# Mutations at the interface of a nanobody with thioredoxin

The target was thioredoxin: MTKYIKDINDTSFDKDVLKSKLPVLVDFWAGWCVPCKTVSIILDEISKKYINKIKIVKINVDLNKIVPEKFNIRGIPTLILFKNGKNIAQKVGSLTKNELISFIDNNI

The starting binder was a nanobody (VHH): EVQLVESGGGLVQPGGSLTLSCAASGFSISTFNMAWYRQAPGKKRELVAGIDEGGYTIYMDSVKGRFTISRDNAKNSVYLQMNSLRAEDTAVYYCAAHSLFKIGSYYWGQGTLVTVSS

The site comprised target loop residues Gly31 to Cys33, Val61 and Ile73 to Ile76, with helical Val34, Pro35 and Pro68. Numbering runs sequentially along each chain, without an antibody scheme. All structures and outcomes were computational predictions, untested by experiment.

Each mutant was made from, and compared with, the best design so far, termed the reference.

## S99N+L100E

With S99N+L100E applied, binding was predicted to weaken greatly. In the binder's CDR3, Ser99 had grazed target Trp32, while Leu100 had rested against target Trp32, Cys33, Pro35 and Ile76, sharing a backbone hydrogen bond with the last. No reliable pose emerged, possibly because this nonpolar patch disfavored a charge.

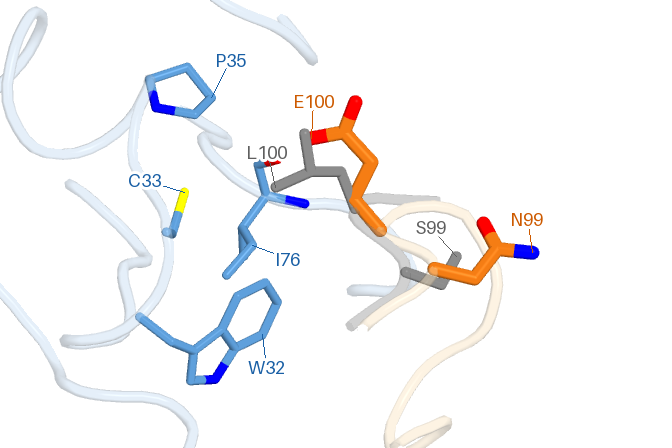
S99N+L100E overlaid on the reference pose, with old side chains gray, new ones orange, and target Trp32, Cys33, Pro35 and Ile76 blue. Throughout, dashed lines are the polar contacts of just the one model drawn; the text counts only contacts that most of the models share.

## H98G+F101Y

H98G+F101Y fell far below the reference in the predictions. In CDR3, His98 had leaned on target Trp32, and Phe101 had skimmed target Arg74 and Gly75. The mutant could not be placed confidently. Glycine may have removed packing and loosened the loop, although neither mutation was isolated.

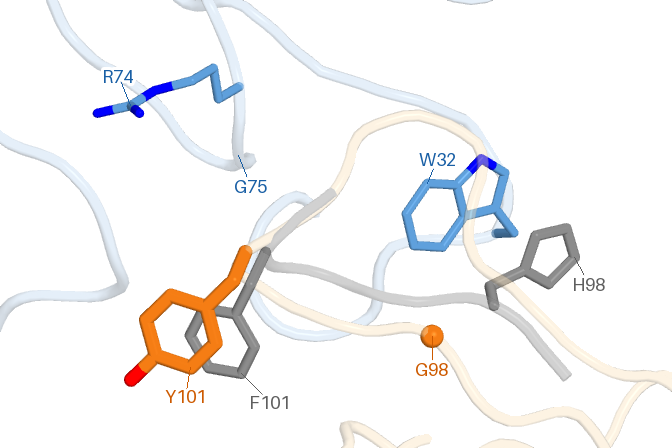
H98G+F101Y with target Trp32, Arg74 and Gly75.

## I51R

Carrying I51R, the binder was expected to attach far less firmly. Its CDR2 residue Ile51 had only brushed target Val34, which hardly explained the loss of a dependable pose. Arginine may instead have disturbed the nanobody's own packing.

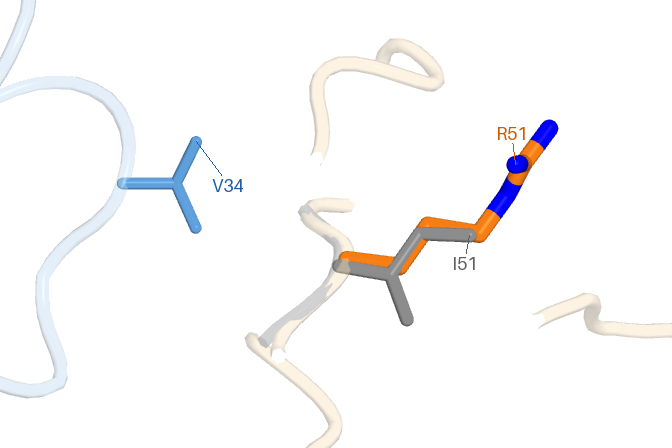
I51R with target Val34.

## S99W+L100Y

S99W+L100Y sharply weakened the modelled interaction. Both CDR3 side chains grew beside target Trp32, and the binding geometry became uncertain. The aromatic rings may have crowded the patch that had accommodated binder Leu100.

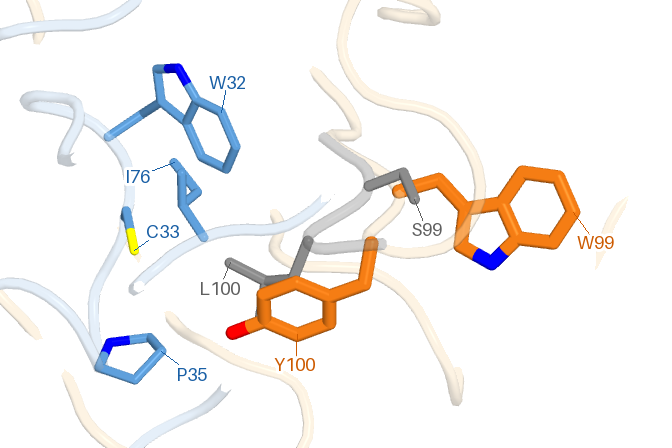
S99W+L100Y overlaid on the reference pose, with target Trp32, Cys33, Pro35 and Ile76.

## N33T+L100E

N33T+L100E was predicted to underperform the reference by a wide margin. Asn33, in CDR1, had contacted target Trp32 and hydrogen-bonded to the target backbone at Trp32 and Val34. No convincing pose remained, as with the earlier pair containing L100E.

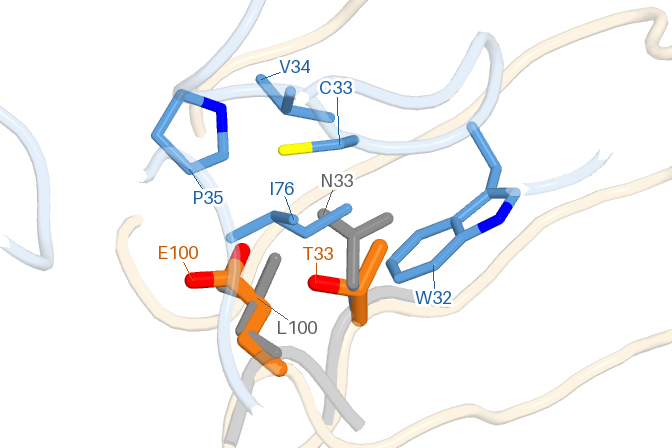
N33T+L100E overlaid on the reference pose, with target Trp32 to Pro35 and Ile76.

## D52N+F101Q

With D52N+F101Q, the binder's computed hold was much looser. Asp52, in CDR2, had lain against target Val34, whereas binder Phe101 had been peripheral. Without a trustworthy pose, the effects of losing a charge and an aromatic ring could not be separated.

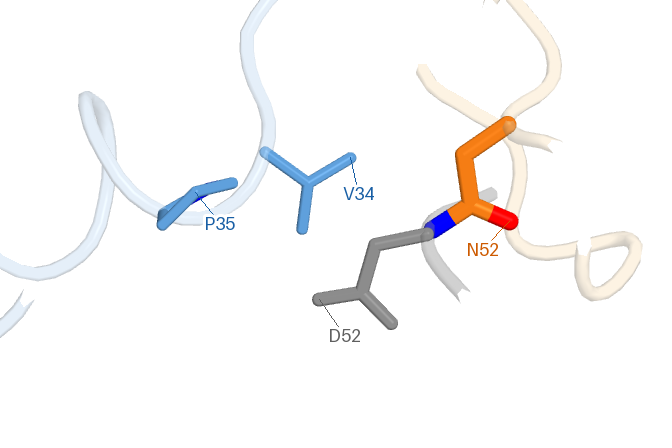
D52N with target Val34 and Pro35.

## H98V

When H98V was applied, predicted binding dropped steeply. No well-defined complex formed, suggesting that short, branched valine could not substitute for the flat histidine ring against target Trp32.

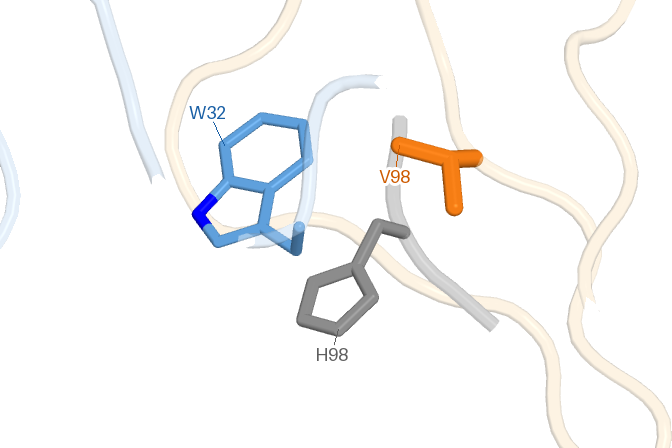
H98V with target Trp32.

## H98M+S99F

H98M+S99F ranked far behind the reference computationally. Both CDR3 positions near target Trp32 became more hydrophobic, yet the pose was unresolved. Added nonpolar surface was apparently insufficient there.

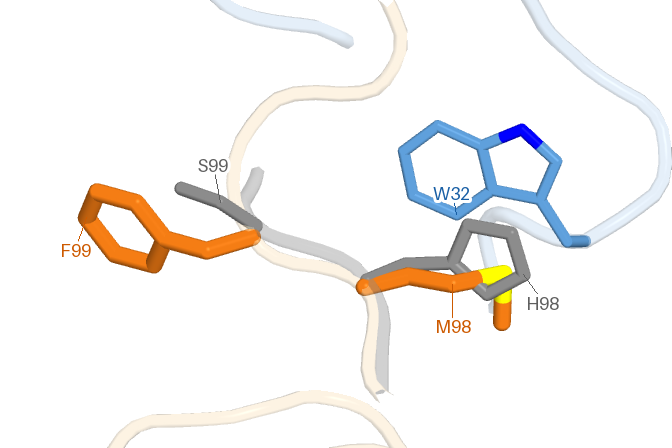
H98M+S99F overlaid on the reference pose, with target Trp32.

## Y56H+I103V

Bearing Y56H+I103V, the binder was expected to hold less firmly. Tyr56, in CDR2, had scarcely reached target Val34. Ile103, in CDR3, had nestled against target Val61 and Ile73 to Ile76, forming a backbone hydrogen bond with Arg74. Valine, one carbon smaller, may have filled this space less well, but the pose was uncertain and Y56H may have contributed.

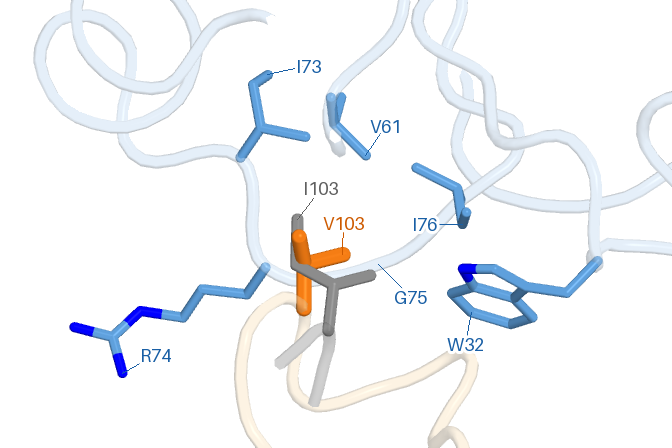
I103V with target Trp32, Val61 and Ile73 to Ile76.

## L100E

L100E alone was predicted to weaken binding severely. The binder again lacked a credible pose, consistent with the cost of burying a carboxylate between target Trp32, Pro35 and Ile76. This mutation could therefore have accounted for both earlier results involving it.

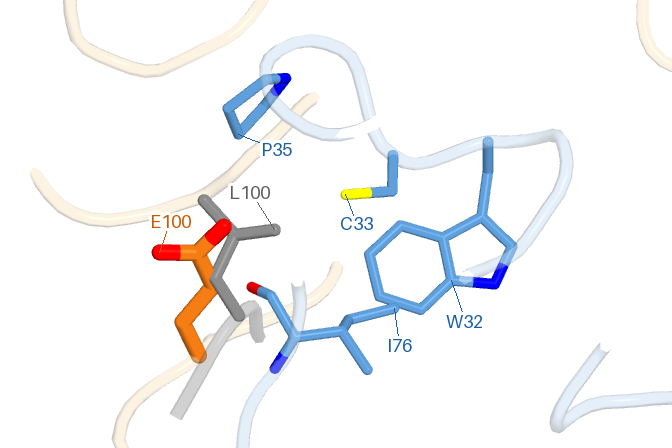
L100E overlaid on the reference pose, with target Trp32, Cys33, Pro35 and Ile76.

## K102D

K102D outperformed the reference in the predictions and was carried forward. In CDR3, Asp102 kept lysine's backbone hydrogen bond to target Arg74 and added a salt bridge with it, so replacing a like charge with an opposite one probably helped. Binder Ile58 and Ile103 also gained contact with target Trp32, while binder Asn33 lost its bond to target Val34.

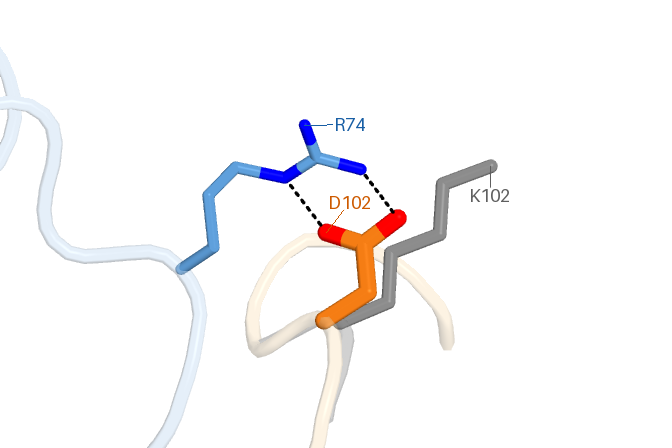
K102D with target Arg74.

## Y56G+Y106S

Carrying Y56G+Y106S, the binder was expected to attach more firmly, and it became the reference. Binder position 56 still only grazed target Val34, and CDR3 position 106 made no lasting contact before or after. Framework Leu47 gained contact with target Gly31, while binder Ile58 lost contact with target Trp32. These shifts did not clearly explain the gain.

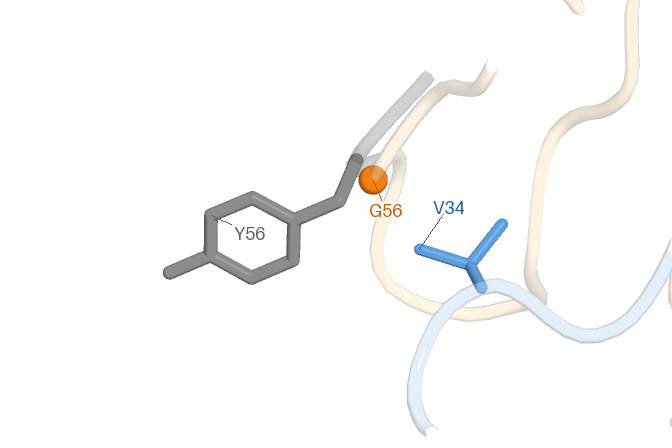
Y56G with target Val34.

## D52I+L100Y

With D52I+L100Y applied, modelled binding deteriorated greatly. The mutations replaced the binder's aspartate beside target Val34 and its leucine on the nonpolar patch, leaving no reliable placement. Tyrosine may again have been too bulky, though it was never tested alone.

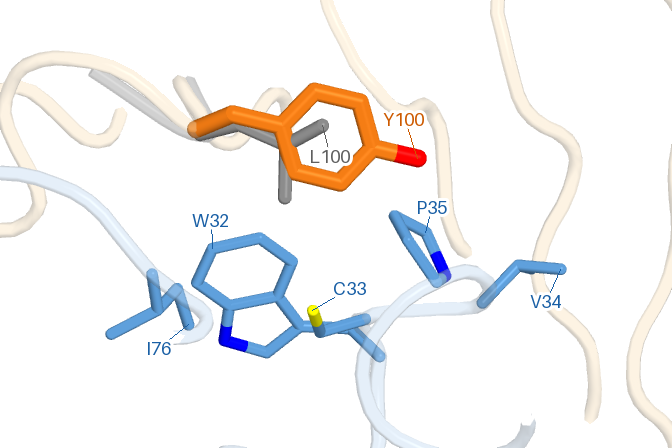
L100Y with target Trp32 to Pro35 and Ile76.

## H98V+S99D

H98V+S99D was predicted to trail the reference badly. The binder lost its histidine ring against target Trp32, and its pose became indeterminate. This echoed H98V alone, with no evident rescue by aspartate.

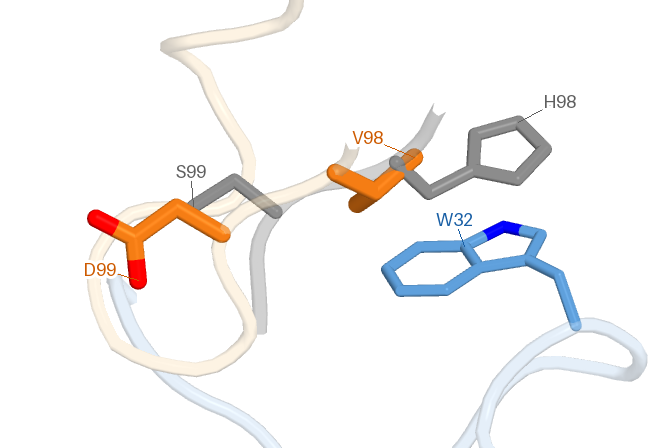
H98V+S99D with target Trp32.

## D102W

With D102W, the binder's computed attachment was less firm. Its Asp102 had shared a backbone hydrogen bond with target Arg74, which tryptophan merely brushed. New packing between binder Ile103 and target Gly75 apparently did not compensate for the lost bond and negative charge.

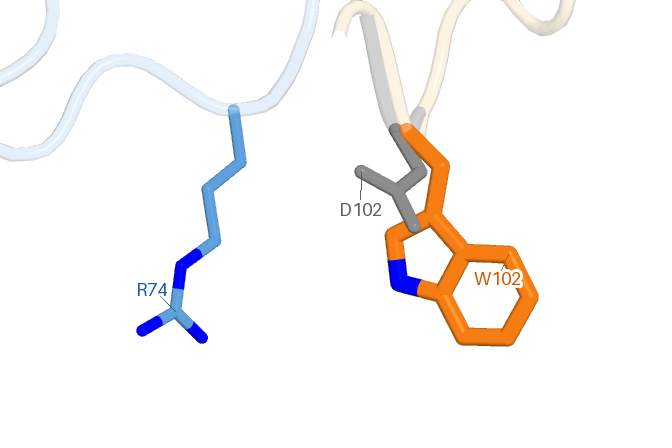
D102W with target Arg74.

## G56E+L100F

G56E+L100F greatly weakened predicted binding. Binder Glu56 now pressed against target Val34. Binder Phe100 retained contact with target Trp32, Cys33 and Pro35 and the backbone bond to Ile76, but no longer packed against Ile76. The ring may have fitted less well than leucine, although a penalty from G56E could not be excluded.

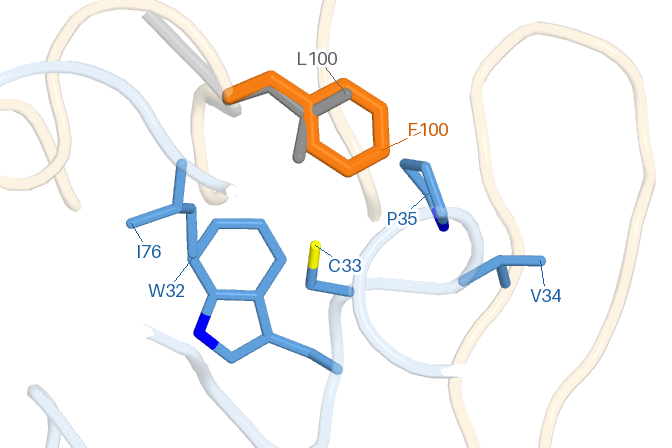
L100F with target Trp32 to Pro35 and Ile76.

## N33T+G104D

N33T+G104D far surpassed the reference in the predictions and replaced it. Binder Thr33 stayed against target Trp32 but lacked asparagine's hydrogen bond to its backbone, while CDR3 position 104 had no persistent target contact in either form. The contacts did not explain the gain, and neither mutation could be credited alone.

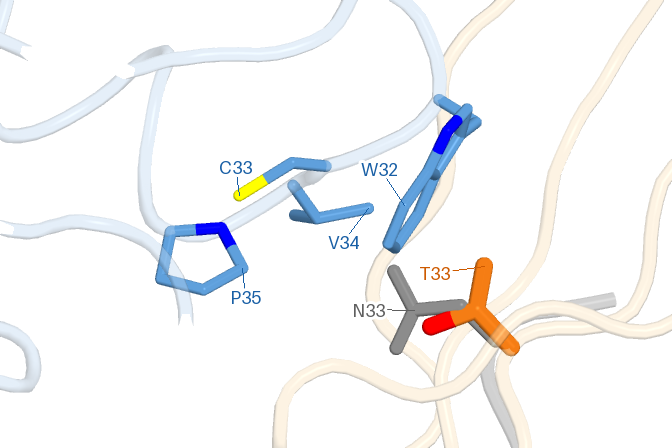
N33T with target Trp32 to Pro35.

## The final design

The best design combined N33T+Y56G+K102D+G104D+Y106S. It had a confidently modelled interface and ranked far above the start in the predictions.

Its sequence was: EVQLVESGGGLVQPGGSLTLSCAASGFSISTFTMAWYRQAPGKKRELVAGIDEGGGTIYMDSVKGRFTISRDNAKNSVYLQMNSLRAEDTAVYYCAAHSLFDIDSSYWGQGTLVTVSS

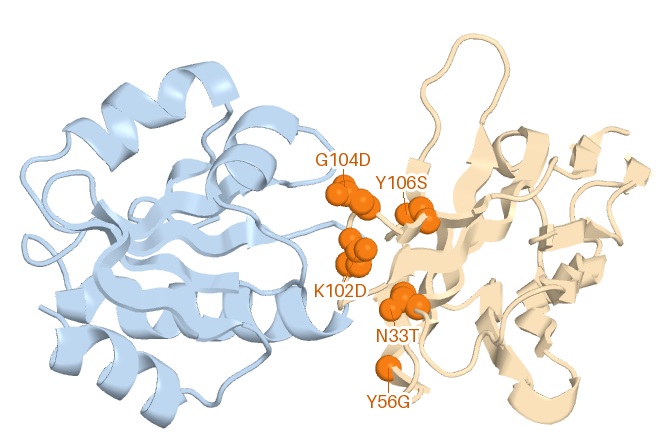
The final complex, with the target pale blue, the binder pale orange, and side chains differing from the start as orange spheres.

## What the predictions favored

The predictions favored a binder that surrounded target Trp32 with Thr33, Leu47, His98 and Leu100, and met target Val34 with Asp52 and Ile58. The CDR3 backbone was hydrogen-bonded to target Ile76 through position 100, and to target Arg74 through positions 102 and 103.

The preferred binder side chains were a histidine ring at 98, an aliphatic leucine at 100 and, less certainly, isoleucine at 103. Aspartate was favored at 102, plausibly for its charge near target Arg74, although the salt bridge did not persist in the final model. Y56G+Y106S and N33T+G104D were supported only as pairs.

The clearest mutations to avoid were L100E, H98V, I51R and, less severely, D102W. Aromatic residues at binder position 100 and replacements of its Asp52, Ser99 or Phe101 were also disfavored, but were seen only alongside other mutations.